A binder for this site has to satisfy two kinds of surface at once. One helix of the target offers a greasy, aromatic patch that wants to be covered, but the same helix ends in acidic side chains that punish the wrong charge. Nearby strands add more acid and a lone arginine, so a side chain that suits one spot may be a poor neighbor a few ångströms away.

The target is a bacterial dinitrogenase iron-molybdenum cofactor biosynthesis domain-containing protein, and the binder is an 80-residue minibinder. Every structure and every binding outcome described here is computed; none has been measured.

Target sequence: MRFAVPITDGKVSTHFGHCSHFALFDVDEATKAIVGREVIPSPGHQPGFLPAWLAEEGVSVVIASGMGSRARAIFNENHIEVVIGALGDDPEKVVLDYMKGELTTGDNICDH

Starting binder sequence: SRRRRALAREMLELLRNPNREEFAEKGRRNFMRKFELKQELEELEREGASEEDRREMRELDRLMERLREMKMRFRREAQQ

The predicted pose of the binder on its target:
């Protein structure tokens, strides 16, 4: 199971489309442990590109503090679950908390 | 076109001599280039794209699928 978290300066970005990098985590579903880590540069703002690009990376879940409704729909079309409103700024902790059912979420800051 | 054929050659070379350290980065670059070429073809289809254009794009799709399969194999092996 592979997670993507948008990051800027090593911290969870406030806006999915304005991050500098994605933190990718491979998680063993049985143990809930991280078994792989990768940080890749964001390819930038291209209409419809980011969901397809992350799907090509094998991403199945995106965790972000905010994301627009159109982007969410495109992720879902690519069979990627989207978790919106994550409140932490440590991308690894956010993923681990999600796996344990302990992730706290707030309002979607990009839901306009 | 010359760009589609050049990309196909690059994908074939990567499949022929896969280097694990370079495979993910080159694969990401090739996917971005293929995505851009697909957008251009979709614009051409409104203007009457040729069968050669469509055939070249289908070849890129097949090669990209093979690259994805190899990438997933490398990832599984790295996690064992």
């Amino acid at each position: 199971m592979r997670f993507a978290v948008p990051i800027t300066d090593g911290k969870v970005s406030t806006h999915f489309g304005h991050c500098s990098h994605f933190a990718l985590f491979d998680v063993d579903e049985a143990t809930k442990a991280i078994v792989g880590r990768e940080v890749i540069p964001s390819p930038g703002h291209q209409p419809g590109f980011l969901p397809a690009w992350l799907a090509e990376e094998g991403v199945s879940v995106v965790i972000a503090s905010g994301m627009g409704s159109r982007a969410r729909a495109i992720f879902n079309e690519n069979h990627i679950e989207v978790v919106i409103g994550a409140l932490g700024d440590d991308p690894e902790k956010v993923v681990l908390d999600y796996m344990k059912g302990e992730l706290t979420t707030g309002d979607n800051i990009c839901d306009h | 076109s010359r760009r589609r054929r050049a990309l196909a050659r690059e994908m074939l070379e990567l499949l022929r001599n896969p280097n694990r350290e370079e495979f993910a980065e080159k694969g990401r670059r090739n996917f971005m280039r293929k995505f851009e070429l697909k957008q251009e073809l979709e614009e051409l289809e409104r203007e009457g794209a040729s069968e050669e254009d469509r055939r070249e794009m289908r070849e890129l799709d097949r090669l990209m699928e093979r690259l994805r399969e190899m990438k997933m194999r490398f990832r599984r092996e790295a996690q064992q």

In the starting model, binder helix 2 lies over the greasy patch. Its Phe31 covers target Phe49, Ala52, Trp53 and Glu56, with Phe35 and Met32 close by. Binder Arg28 pairs with target Glu38 and Glu57. From helix 3, binder Arg68, Lys71 and Arg75 reach the acidic end of the target helix, while Gln79 meets target Asp26. Each variant below is compared with the best design so far, the parent.

The first variant carries Phe31Asp/Glu36Leu/Arg75Lys, and it is much less likely to bind, by the model. The parent stays. In the parent, Phe31 sits against the aromatic patch, Glu36 only grazes target Gln46, and Arg75 hydrogen-bonds to the backbone of target Glu57. The variant has no settled placement, so its new contacts can't be read. A likely factor is the acidic Asp31, which would bring negative charge to a greasy surface beside Glu56.

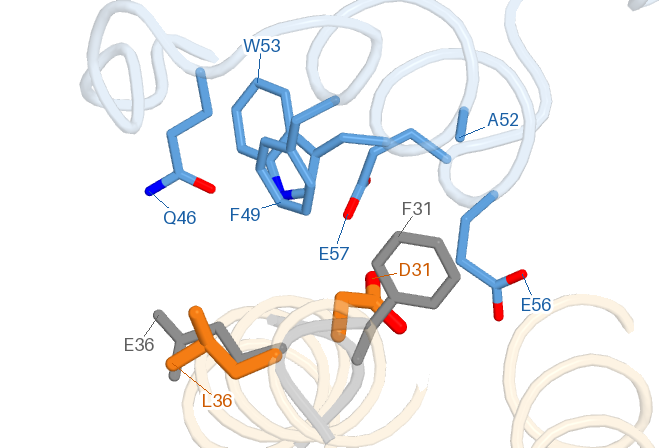
Phe31Asp and Glu36Leu laid onto the earlier pose, with the old side chains gray, the new ones orange and target residues including Phe49, Trp53 and Glu56 blue. Dashes in these pictures mark polar contacts in a single prediction; the text counts only contacts that most of the models share.

Next comes Arg28Tyr/Phe31Val/Phe35Gln, which is expected to reduce affinity sharply, leaving the parent in place. Arg28 had paired with target Glu38 and Glu57, and the two phenylalanines had covered Phe49 and Ala52. The model can't place this variant reliably either. Losing a positive charge and two aromatic rings together probably leaves both halves of the site poorly served, though the swaps can't be separated.

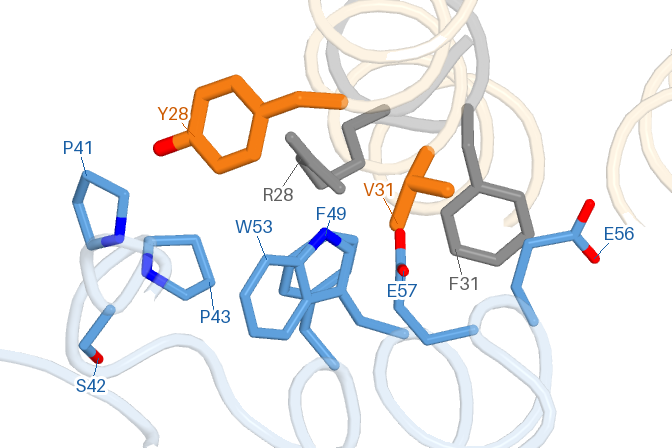
Arg28Tyr and Phe31Val laid onto the earlier pose, near target Phe49, Trp53, Glu56 and Glu57.

The variant with Gly27Lys/Phe35Trp/Lys71Arg is more likely to bind, by the model, and becomes the new parent. Residue 27 had no lasting contact; as lysine it forms a salt bridge with target Glu56 and hydrogen-bonds to that residue's backbone. Trp35 keeps hold of Phe49 and reaches Gln46, giving up Ala52. Arg71 trades a hydrogen bond to the Glu56 backbone for a salt bridge with Glu38, despite lying near the like-charged Arg2. Added positive charge facing the acids plausibly helps, but the three swaps share the credit.

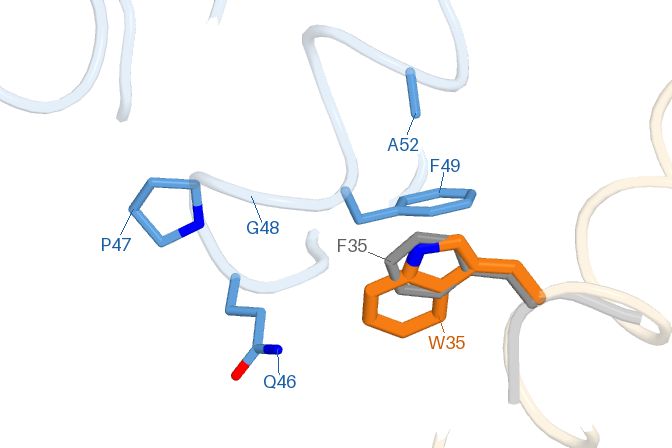
Phe35Trp beside target Gln46, Pro47, Gly48, Phe49 and Ala52.

Ala24Gly/Arg68Phe is expected to reduce affinity by a wide margin, so the parent is unchanged. Ala24 had made only slight contact with target Glu38, whereas Arg68 held a salt bridge with Glu56. No dependable pose emerges for the variant. Phenylalanine can't replace the charge that Arg68 offers to Glu56, which may explain much of the drop; the glycine's share is unknown.

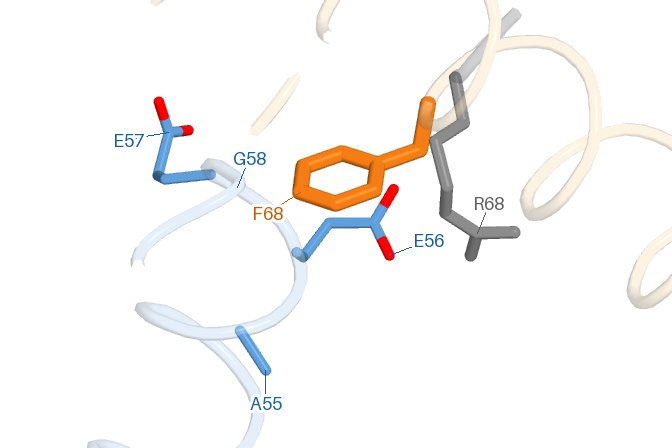
Arg68Phe laid onto the earlier pose, near target Ala55, Glu56, Glu57 and Gly58.

With Phe31Tyr/Arg75Tyr, the variant is far less likely to bind, by the model, and the parent carries on. Phe31 had covered the aromatic patch, while Arg75 lay along target Arg2 and formed a salt bridge with Asp26. The variant's pose is too uncertain to show what replaces them. Tyr31 is still aromatic but adds a polar hydroxyl, and Tyr75 lacks arginine's charge; either change could matter.

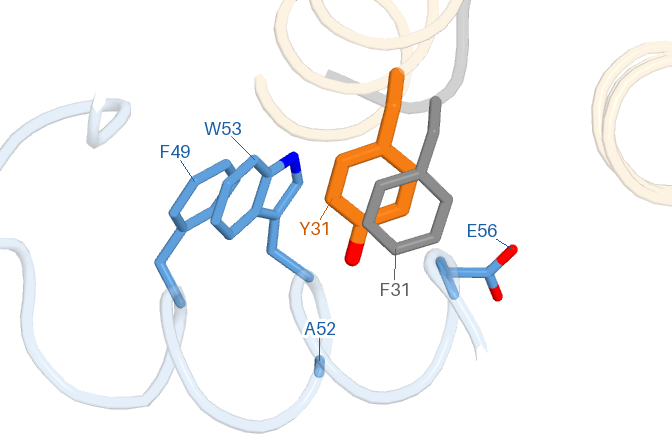
Phe31Tyr beside target Phe49, Ala52, Trp53 and Glu56.

Phe31Ser/Met32Asn/Arg68Tyr is another variant expected to reduce affinity heavily, and the parent is kept. Its first two swaps replace greasy side chains that had covered target Phe49, with Met32 also touching Pro43. The third removes the Arg68 salt bridge with Glu56. The model settles on no reliable arrangement. Small or polar groups are likely poor cover for this patch, though the lost charge is tangled up in the same result.

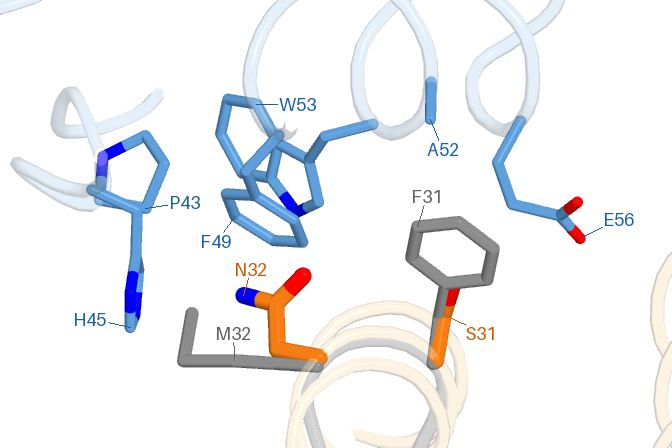
Phe31Ser and Met32Asn laid onto the earlier pose, near target Pro43, Phe49, Ala52 and Trp53.

Arg28Phe/Trp35Val/Met64Arg makes binding much less likely, by the model, so the parent remains. Arg28 had bridged to target Glu38 and Glu57, Trp35 had rested on Gln46 and Phe49, and Met64 had touched Glu56. With no trustworthy pose, the replacements can't be followed. Valine offers far less surface than tryptophan, a plausible part of the loss. The new arginine at 64 doesn't rescue the variant, even with Glu56 nearby.

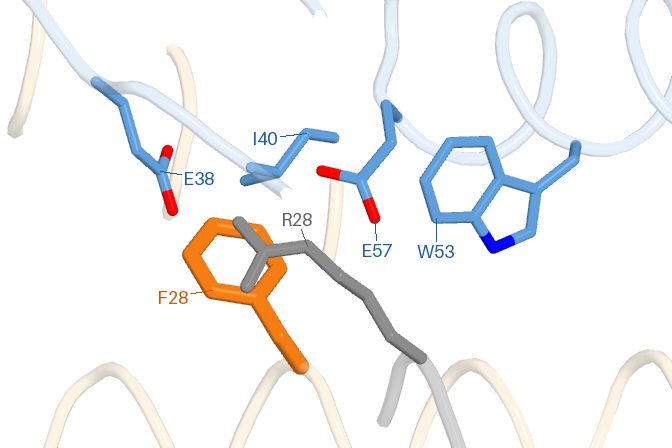
Arg28Phe laid onto the earlier pose, near target Glu38, Ile40, Trp53 and Glu57.

The variant Glu21Arg/Arg28Gln/Glu36Gln is expected to enhance affinity and becomes the new parent. Gln28 gives up both salt bridges of Arg28 but hydrogen-bonds to the backbone of target Pro41 and lies against Pro43 and Trp53. Gln36 gains a hydrogen bond to Gln46; Arg21 touches nothing lasting. The whole pose shifts, and Lys27 and Arg71 now both pair with Glu57. That may be why the charge at 28 can be spared.

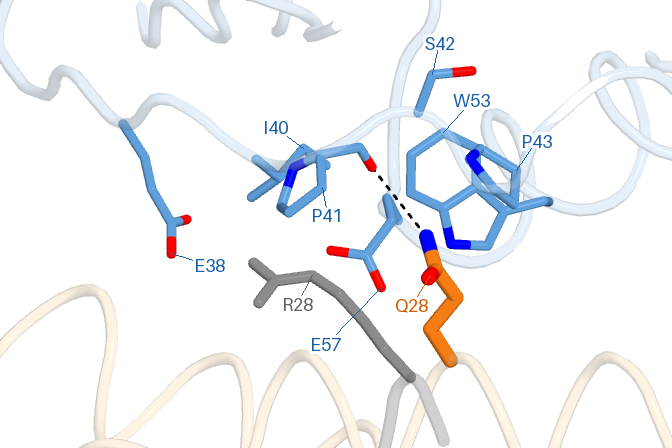
Arg28Gln beside target Glu38, Pro41, Pro43, Trp53 and Glu57.

Leu7Val/Met72Glu/Gln79Arg is predicted to bind far less well, and the parent stands. Leu7 makes no lasting contact in the parent, and Met72 only brushes target Arg2 and Glu57. Gln79 does more, resting on Gly36 and hydrogen-bonding to the backbone of Arg37. The variant's placement is unresolved. Arg79 would add positive charge near target arginines, a possible cause, but this variant alone can't single it out.

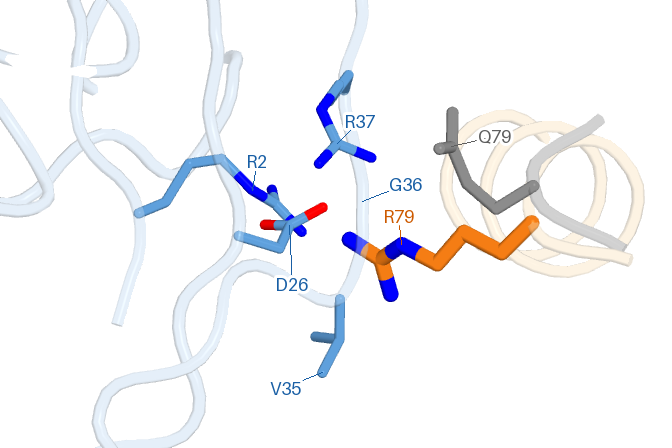
Gln79Arg laid onto the earlier pose, near target Arg2, Asp26, Val35, Gly36 and Arg37.

Met72Glu/Gln79Arg repeats two of those swaps without the one at Leu7, and it too is expected to reduce affinity greatly. The parent is retained. This shows that Leu7Val isn't needed for a large drop. Here the contacts are readable: Glu72 finds no steady partner, while Arg79 pairs with target Asp26 but lies near like-charged Arg2 and loses its predecessor's contacts with Gly36 and Arg37. That crowding of positive charge may outweigh the new salt bridge.

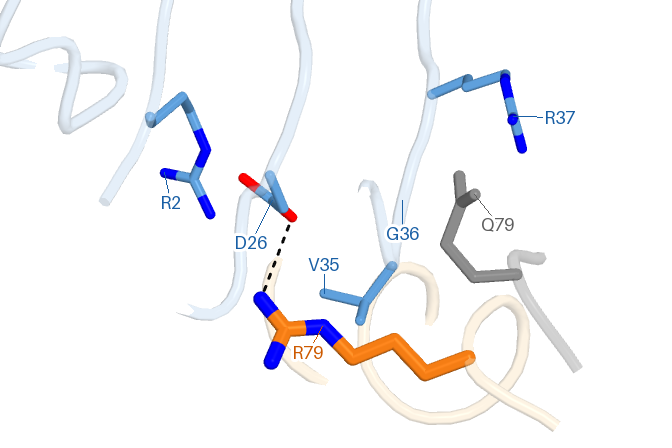
Gln79Arg beside target Arg2, Asp26, Val35, Gly36 and Arg37.

For Gln28Phe/Met72Gln/Arg75Ile, the model puts binding much lower, and the parent is not replaced. Gln28 had its hydrogen bond to the Pro41 backbone, and Arg75 had salt bridges with target Asp26 and Glu38. None of these can be traced in the variant, which lacks a firm pose. Isoleucine can't answer those acids, a likely weakness, although phenylalanine at 28 also removes a polar contact.

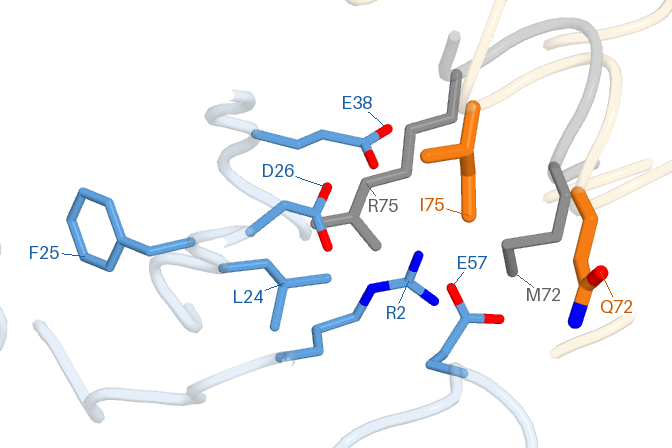
Met72Gln and Arg75Ile laid onto the earlier pose, near target Arg2, Leu24, Asp26, Glu38 and Glu57.

Arg20Pro/Met72Glu is more likely to bind, by the model, and becomes the new parent. Residue 20 has no lasting target contact before or after. Glu72, which found no partner beside Arg79, now forms a salt bridge with target Arg2. Arg75 swaps its salt bridge with Asp26 for one with Glu57, plus a hydrogen bond to that residue's backbone. An acid facing Arg2 is a sensible reason for the gain, but the contacts don't show what Pro20 contributes.

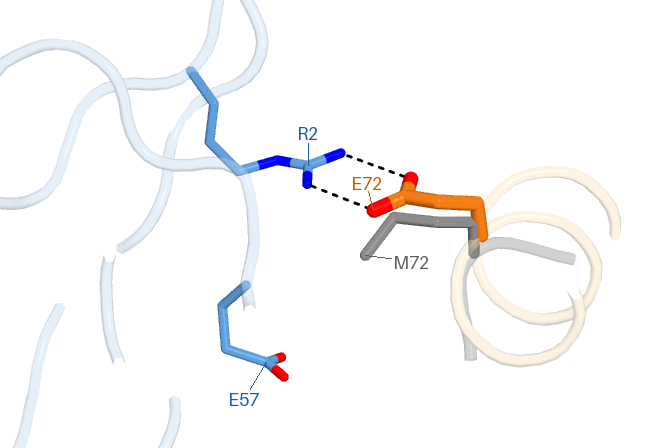
Met72Glu beside target Arg2 and Glu57.

Gln28Val/Arg71Tyr/Arg75Lys is predicted to be a far weaker binder, so the parent holds. Gln28 had rested on target Trp53, while Arg71 and Arg75 each paired with both Glu38 and Glu57. The model offers no firm view of the new contacts. Lys75 keeps its positive charge but Tyr71 does not, so a weaker answer to the acids is a reasonable inference, with Val28 a further unknown.

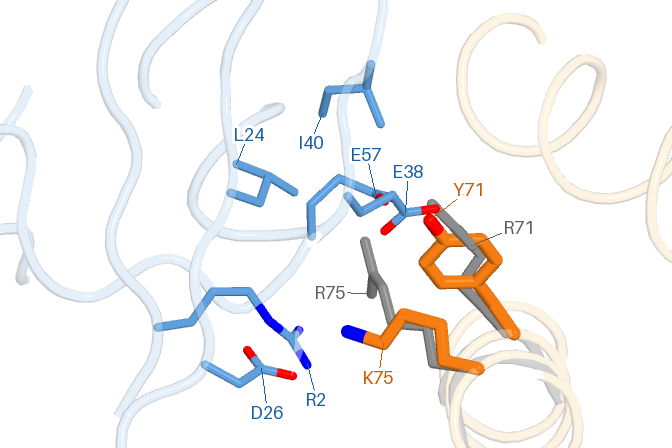
Arg71Tyr and Arg75Lys laid onto the earlier pose, near target Arg2, Asp26, Glu38 and Glu57.

With Phe31Val/Met32Glu/Glu72Phe, affinity is expected to fall steeply, and the parent is kept. The parent covers target Phe49 with both Phe31 and Met32, and its Glu72 pairs with Arg2. The variant has no dependable pose. Its swaps shrink one greasy contact, put a charge at another and remove the acid facing Arg2, so each side chain seems mismatched to its old surroundings.

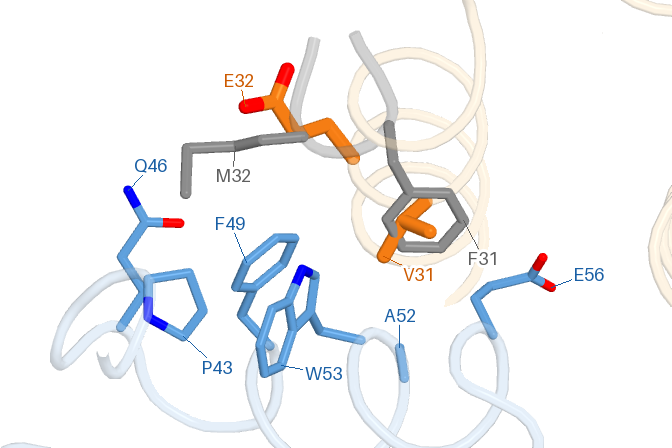
Phe31Val and Met32Glu beside target Pro43, Gln46, Phe49, Ala52 and Trp53.

Glu25Ile/Asn30Leu is expected to enhance affinity, and it becomes the new parent. Glu25 had no steady contact, but Ile25 rests against target Pro41, a fitting match of greasy surfaces. Leu30 still touches nothing lasting on the target. Nearby, Gln28 regains its hydrogen bond to the Pro41 backbone and Met32 returns to Pro43. The contacts favor Ile25 as a contributor, without ruling out help from Leu30.

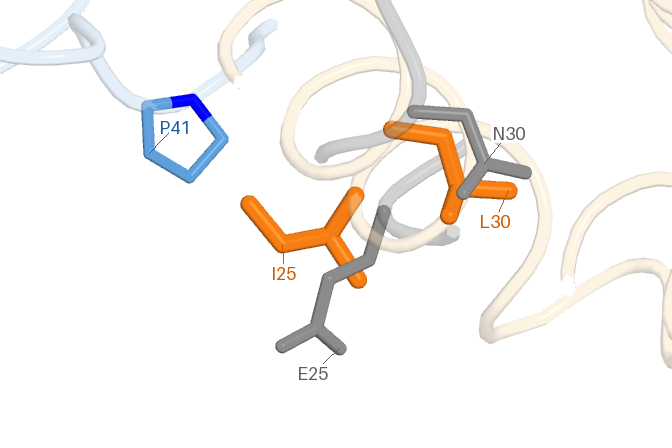
Glu25Ile and Asn30Leu, with target Pro41 drawn.

Phe31Leu/Arg71Ile is much less likely to bind, by the model, leaving the parent unchanged. Phe31 had spanned target Phe49, Ala52, Trp53 and Glu56, and Arg71 had paired with Glu38 and Glu57. No reliable pose replaces that arrangement. Leucine is greasy but not aromatic, and isoleucine carries no charge, so both sides of the interface may suffer.

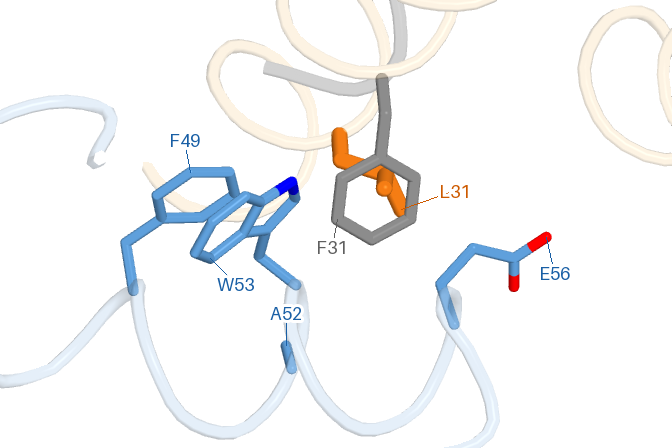
Phe31Leu beside target Phe49, Ala52, Trp53 and Glu56.

Lys27Tyr/Phe31Met/Arg75Leu is also predicted to bind far less well, and the parent stays. Two of the swaps remove positive charges: Lys27 had paired with target Glu56 and Glu57, and Arg75 with Glu38 and Glu57. The third replaces the ring of Phe31 with a flexible, greasy chain. The variant can't be placed with confidence, but losing two charges opposite the acids is a probable handicap.

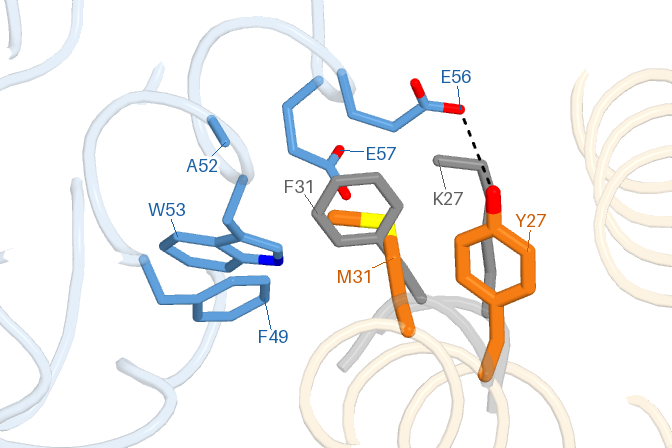
Lys27Tyr and Phe31Met beside target Phe49, Ala52, Trp53, Glu56 and Glu57.

Lys27Glu/Gln36Thr/Glu72Asp is expected to reduce affinity drastically, so the parent remains. This time the contacts are visible. Glu27 faces target Glu56 and Glu57 with the same charge, Thr36 loses the hydrogen bond to Gln46, and Asp72 no longer reaches a steady partner in Arg2. Arg71 also drops its salt bridge with Glu38. Repulsion at 27 is the clearest suspect, though all three swaps give something up.

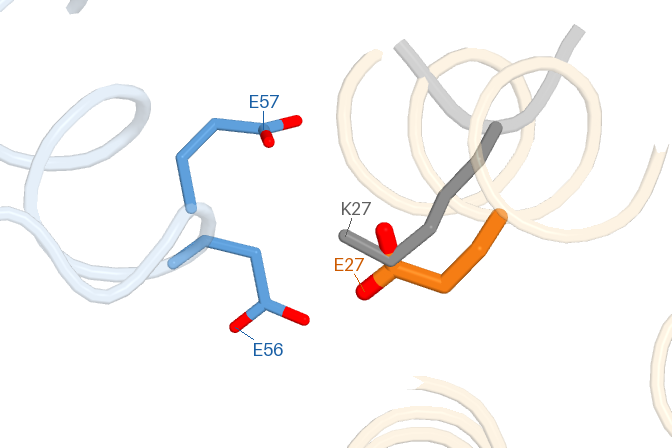
Lys27Glu beside target Glu56 and Glu57.

Met32Leu/Met64His/Arg75Met is less likely to bind, by the model, a plain loss rather than a collapse, and the parent is kept. Leu32 still covers target Phe49 but exchanges Pro43 for Gln46. His64 stays on Glu56 and adds a hydrogen bond. Met75 keeps only its contact with Arg2, losing the salt bridges with Glu38 and Glu57, and Arg68 loses its own with Glu56. The missing charge at 75 is a likely cause, though not an isolated one.

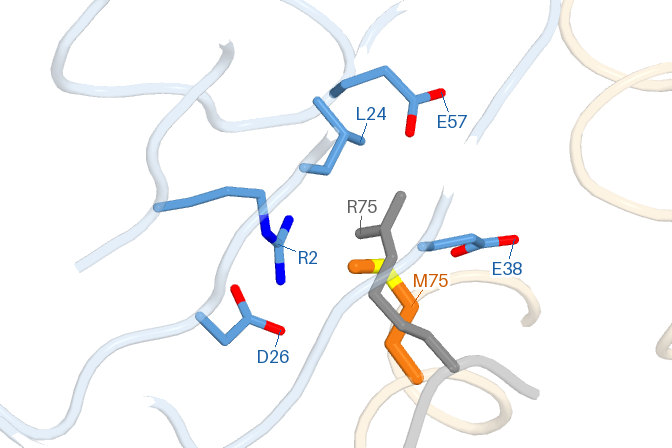
Arg75Met beside target Arg2, Leu24, Asp26, Glu38 and Glu57.

The best design overall is therefore the Glu25Ile/Asn30Leu variant, which is predicted to bind far better than the starting binder.

Final binder sequence: SRRRRALAREMLELLRNPNPREFAIKKQRLFMRKWQLKQELEELEREGASEEDRREMRELDRLMERLREMRERFRREAQQ

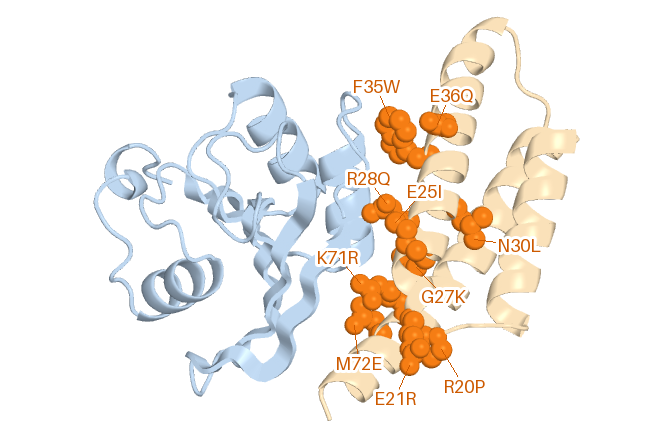
The whole final complex, with the target pale blue, the binder pale orange and the side chains that differ from the start shown as orange spheres.

What this target wants, as far as the predictions go, is a greasy center with well-placed charge around it. Binder position 31 anchors the center over target Phe49, Ala52 and Trp53. The predictions favor phenylalanine there: every variant that changes it falls far, whether the newcomer is acidic, polar, aliphatic or even tyrosine, though always alongside other swaps. Tryptophan at 35 and methionine at 32 extend that cover, and isoleucine at 25 suits Pro41.

Around the acids Glu38, Glu56 and Glu57, the predictions favor positive side chains: lysine at 27 and arginine at 68, 71 and 75. Avoid an acid at 27, and be wary of uncharged replacements at all four. Charge alone may not be enough at 75, since both variants with lysine there also fall, again in company. Methionine at 64 can stay beside Glu56.

Elsewhere, polar matching matters more than added positive charge. Glutamine at 28 serves the Pro41 backbone and Trp53, and glutamine at 36 meets Gln46. Glutamate at 72 suits Arg2, where shortening it to aspartate loses the salt bridge. Glutamine at 79 looks safer than arginine, which appears only in variants that fall far. Because swaps nearly always arrive together, these are preferences to test one at a time, not settled rules.